# Editing a minibinder against a glyoxylase-like hydrolase

The target is a glyoxylase-like metal-dependent hydrolase (beta-lactamase superfamily II) from Actinomycetota, or possibly one domain of it.

Target sequence: MRQLAEGVFQLLGRPPHFMNAYLVDDVLVDAGTPAAGRRIVAQLRGRELAAHVVTHAHPDHFGSSHVVCEEFGIPLWAGADDAAAIETATPVPAAGWLPGLLAKGKMPPPHPVARRLVEGDQVGSFVVLDVPGHSPGHIALWRESDRTLLCGDVFFRLPKVSAPWNFLTFDVVRNHQAMRRLAALRPALVLFGHGKPLRDPDHLARVAAALPTPAGAE

Starting binder, 68 residues: NPEATIKILFLTIVIISFIFKLDDDVDKNDPDFKLMREAHKEWVELVRKYYPEYLGESDEDFEAFLSE

Folding the sequences together gives this model.
């Protein structure tokens, strides 16, 4: 693991920085694809873990959640509106057909969600932000003291910082609102679901300022 | 279009990761691991060419993986 901030570590994946998992204090954040399980377990062995949380119910984020929770005897936590999809291993809808089609053949094992997280809940030293858009129950984790943000897939960095691609996104307009909200925090450190850490406090604001004006919902 | 090719390579790597167990215990001579590594090598080459700032001071992780 690589330390990125106080109590914040990135787990190494294969390839690196493609499907990220983090340790925040004693809580695992995300669990990659089903292929990531042994690598995640190996990096966490010998640590005392309190829980596993997922940013959202896509199979490249909860793919190894069942395996990790069973191995360490820890509960799974998720945003309230994504919890049912994890518990039943059913695809979360997206704007396009392709993510649903890809998920049908290889959904991760289902796992009970012990806590349905809402705005203001605590995960270690972080506060939960409810940021629906990319998925219905997408969450971010925010720590004010050092301005560290785990944004999940509200933003991609592959390699440029951008919105998640529309065909992977449940509600593009709502995700743009989430992007503006998170950009307004001016985080000193941004940790993505996909991409390398970002330490430019102005970068998310520049990306959000380039977003199209939301149609109709505002 | 390099942005479109970069996206396709990322999606290819994700799909391979779903199909195959590409963890530390995978045989490095495994054909599926080799396929994923070649797609990642091409991704790195395109990113280095068109987005060199992304691979700047902290690209040791990509070089370590490519040398496996």

## The site

The site consists mostly of loops. Target P15, P16, F18, M19, L158, P159 and W165 offer nonpolar surface, while R2, R14, R38, R39, K160 and K196 supply positive charge. The three-helix binder meets them with hydrophobic and acidic side chains.

All structures and outcomes here are computed, and none has been checked by experiment. Each design edits the incumbent, the best binder so far, and is compared with it.

## Design 1: I6F

Binder I6, in helix 1, grazes target L158 and P159. With phenylalanine, predicted affinity decreases sharply. No reliable pose emerges, perhaps because the ring is too bulky here.

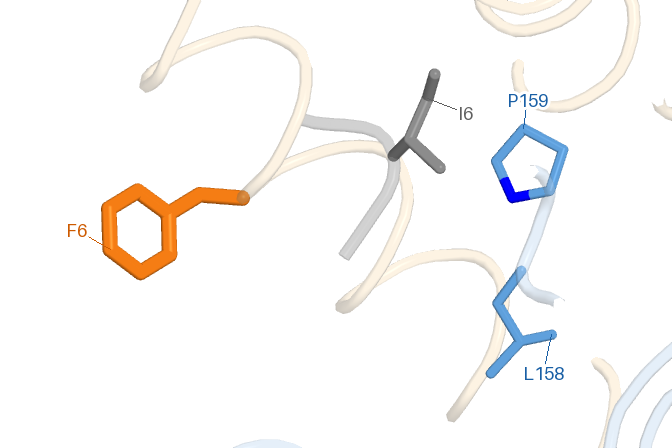
I6F near target L158 and P159, with the old side chain gray, the new one orange and target residues blue. Only one of the repeated predictions is pictured each time, with dashes for its possible hydrogen bonds; only those that persist from model to model count as bonds in the text.

## Design 2: L11M, D23Q, V26M

Binder L11 rests against target W165 and F167. In the following loop, D23 pairs with target R38 and V26 brushes target R14. The modelled interface deteriorates badly, leaving no dependable pose. Losing the salt bridge is one possible cause.

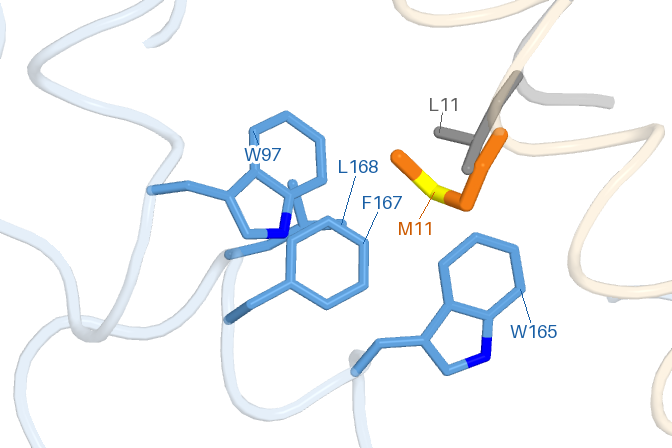
L11M beside target W97, W165, F167 and L168.

## Design 3: N1M, L55F, S58G

Of these binder loop residues, N1 and S58 lack steady contacts, and L55 just reaches target K196. The modelled interaction gets stronger, and all three edits enter the incumbent. The G58 backbone hydrogen-bonds to target H17, while binder E57 engages target K196 and R199. Glycine's flexibility may let the loop settle, though no edit is isolated.

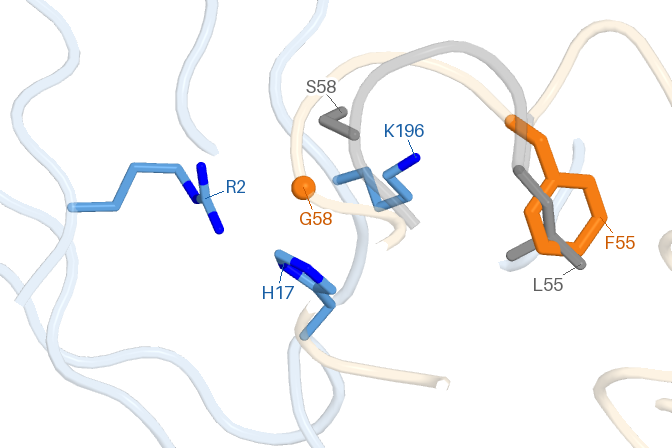
S58G and L55F with target R2, H17 and K196.

## Design 4: T5I, S17P, E38K

Binder S17, in helix 1, makes a backbone hydrogen bond to target T33; T5 and E38 have no regular target partner. This is a much poorer predicted binder, with no trustworthy placement. Proline lacks an amide hydrogen and plausibly disrupts the helix.

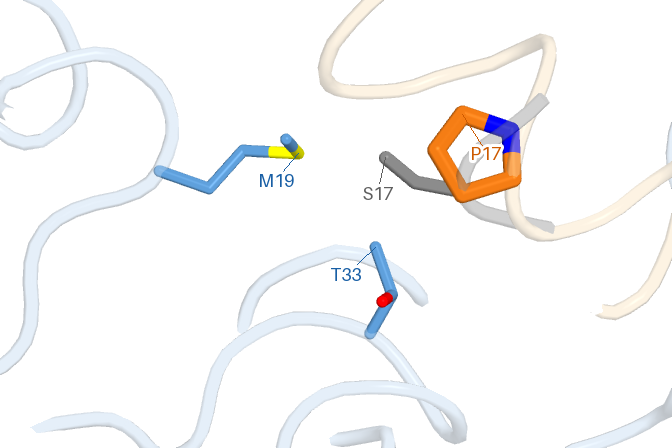
S17P near target M19 and T33.

## Design 5: E68N

The binder's terminal E68 forms a salt bridge with target R14. Neutral asparagine is expected to reduce affinity greatly. N68 holds no contact, the pose shifts, and binder I13 leaves target P15 and F18. The rearrangement may matter more than the bridge itself.

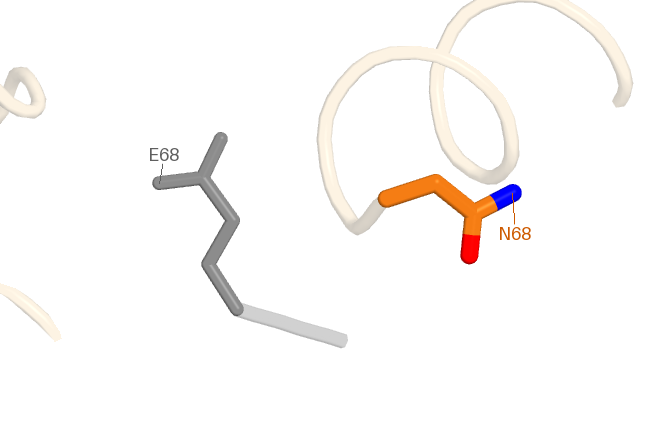
E68N, with no target residue close enough to draw.

## Design 6: W43Y

Binder W43, in helix 2, lies against target F18 and L158. The modelled interaction gets weaker with tyrosine. Y43 keeps only the F18 contact, suggesting that the larger indole better spans the two target loops.

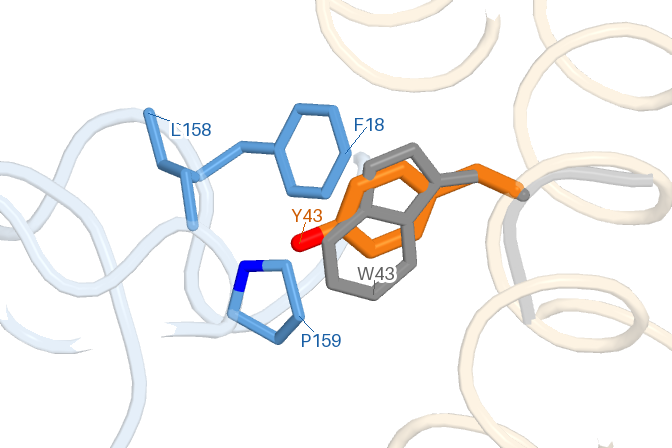
W43Y with target F18, L158 and P159.

## Design 7: I16S

Binder I16, in helix 1, has no persistent target contact. Predicted affinity increases, and S16 is carried forward. Serine only skims target F18 and M19, but the pose changes: binder L9 and I13 now meet target W165, and T12 meets target L158, while binder K7 and F10 lose contacts. A smaller side chain may permit this reseating.

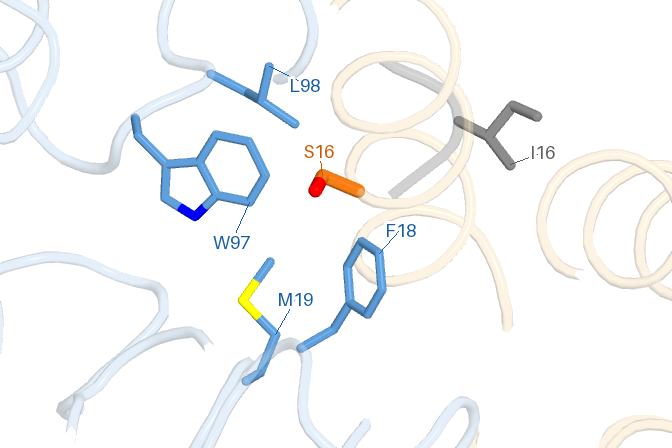
I16S near target F18, M19, W97 and L98.

## Design 8: I15W, V26D

Binder I15 now sits against target P15 and F18, and V26 makes a backbone hydrogen bond to target R14. The modelled interface deteriorates. W15 meets target L102 instead, D26 loses contact, and helix 1 gives up its recent gains. Tryptophan may be too large for the incumbent's pose.

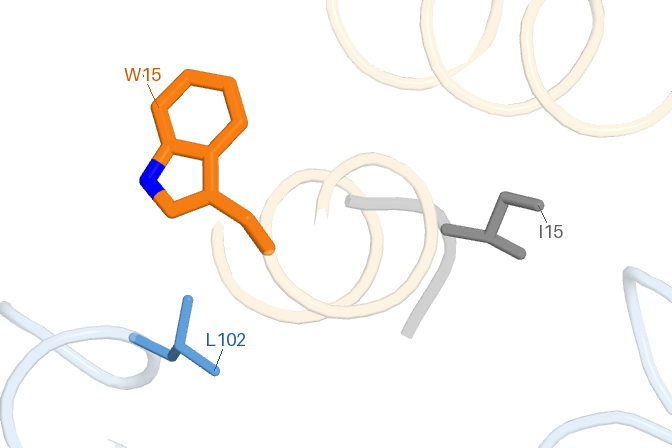
I15W beside target L102.

## Design 9: F20W, Y51F, E57W

Binder F20 covers target M19, T33, P59 and D60; Y51 contacts target P159 and K160; E57 pairs with target R199. Predicted affinity decreases steeply, and the binder cannot be placed reliably. Crowding at position 20 or the lost charge could be responsible.

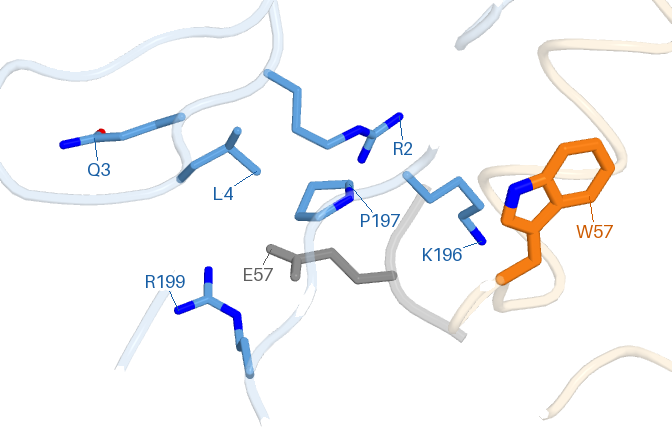
E57W near target K196, P197 and R199.

## Design 10: M36R, G58F

Binder M36, in helix 2, leans on target P15, and G58 bonds to target H17. The pair is expected to reduce affinity. F58 contacts target R2, L4, H17, K196 and P197, but R36 leaves P15 and the pose shifts. Charged arginine probably suits that nonpolar spot poorly.

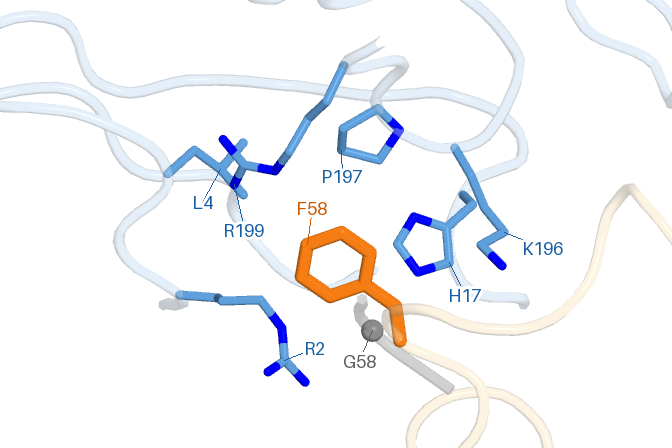
G58F among target R2, L4, H17, K196 and P197.

## Design 11: L9G, F33L, E68D

Binder L9 touches target W165, while F33 and E68 both engage target R14. The modelled interaction gets far weaker, with no credible pose. Glycine may both remove packing and loosen helix 1, although the edits are confounded.

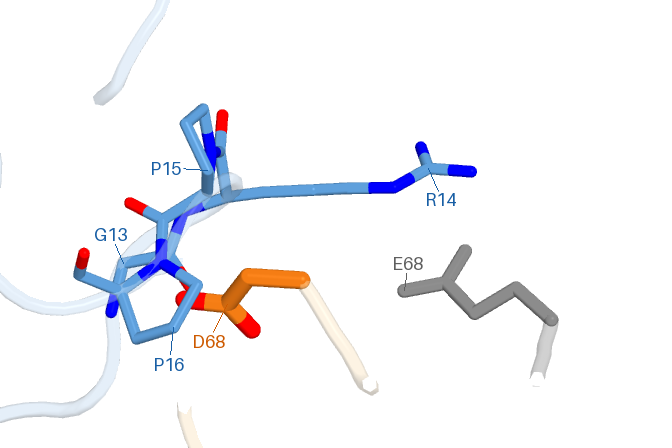
E68D near target R14, P15 and P16.

## Design 12: L9D, D25S, V26L

Binder L9 contacts target W165, D25 pairs with target R38, and V26 bonds to target R14. The result is a far poorer predicted binder whose placement is uncertain. Putting charge against tryptophan and removing a salt bridge could each be costly.

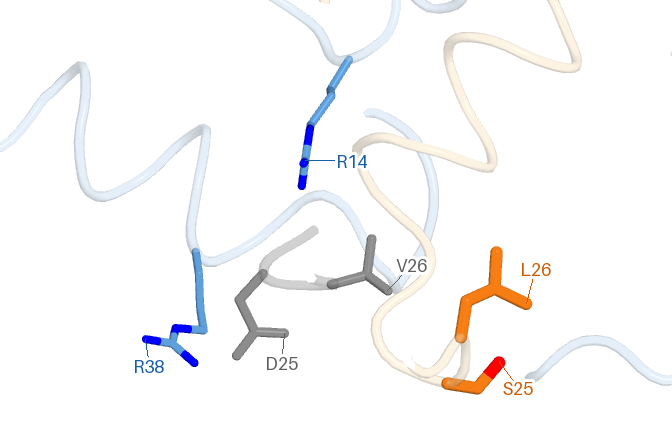
D25S and V26L with target R14 and R38.

## Design 13: F33L

Binder F33, in helix 2, lies against target R14. Predicted affinity is essentially unchanged, so the incumbent stays. L33 scarcely reaches R14, but new contacts from binder L22, D23 and M36 may compensate. The binder's E68 salt bridge also disappears, suggesting that its loss alone does not explain design 5.

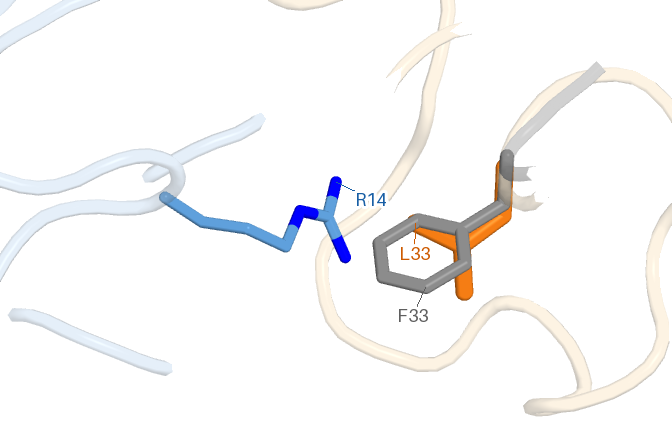
F33L beside target R14.

## Design 14: G58F

Binder G58 holds target H17 through a backbone hydrogen bond. The modelled interface is about as good with phenylalanine, and glycine is retained. F58 touches target R2, L4, H17 and P197 for no net benefit. This points to M36R as the likelier liability in design 10.

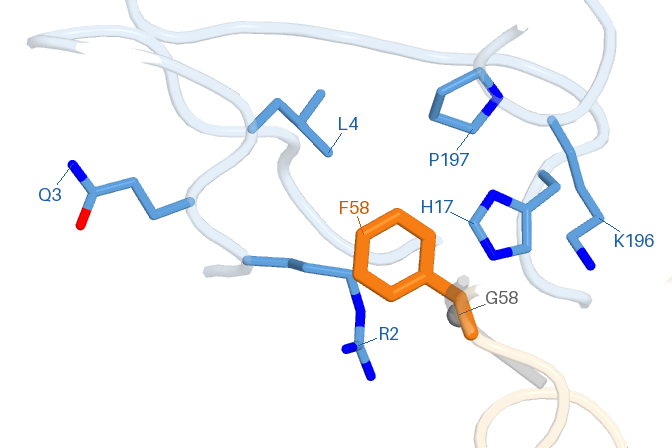
G58F with target R2, L4, H17 and P197.

## Design 15: H40F, F62D

Binder H40 meets target P15 and F18, while F62, in helix 3, lies against target P16, H17 and K196. The modelled interface improves, giving a new incumbent. F40 keeps the same partners, and D62 forms a salt bridge with K196. Better nonpolar matching, charge pairing or both may explain the gain.

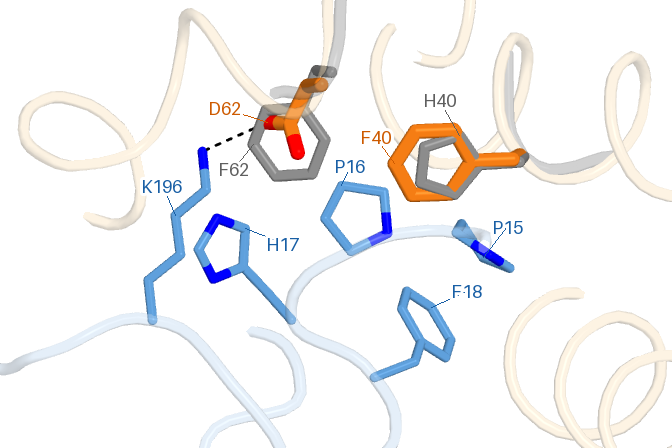
H40F and F62D with target P15, P16, H17, F18 and K196.

## Design 16: F20Q, F65L

Binder F20 nestles among target M19, T33, P34, P59 and D60, and F65 covers target R14, P15 and P16. These edits are expected to reduce affinity severely. No dependable pose remains, plausibly because aromatic packing is lost at one or both positions.

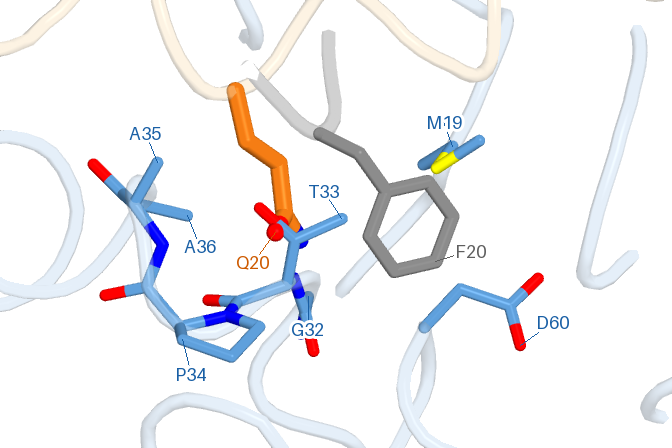
F20Q near target M19, T33, P34 and D60.

## The resulting binder

Design 15 is the best overall and a far better predicted binder than the start, with a confidently modelled interface. It carries N1M, I16S, H40F, L55F, S58G and F62D.

Final sequence: MPEATIKILFLTIVISSFIFKLDDDVDKNDPDFKLMREAFKEWVELVRKYYPEYFGEGDEDDEAFLSE

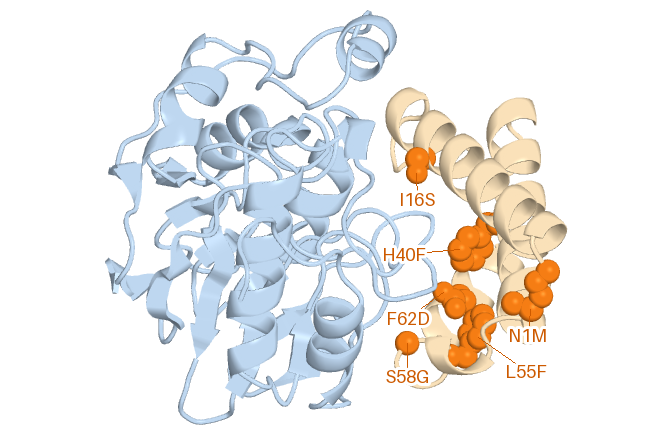
The final complex, with the target pale blue, the binder pale orange and side chains that differ from the start as orange spheres.

## What this target wants

The predictions favor a hydrophobic center. Binder I15, I19, M36, F40 and F65 gather around target P15 and its neighbors, F20 fills the patch by target M19 and T33, and W43 spans target F18 and L158. Aliphatic L9 and I13 meet target W165, while V47, Y51 and Y54 surround target P159.

They also favor an acidic rim: binder D24 and D25 for target R39 and R38, E57 for R199, D59 and D62 for K196, E60 and D61 for R2, and E68 for R14. Small serine suits binder position 16, whereas position 58 accepts glycine or phenylalanine.

The models argue against I6F, W43Y and E68N individually. Less directly, combined edits warn against proline in helix 1, extra bulk at binder position 15, charge at 9 or 36, and replacing F20.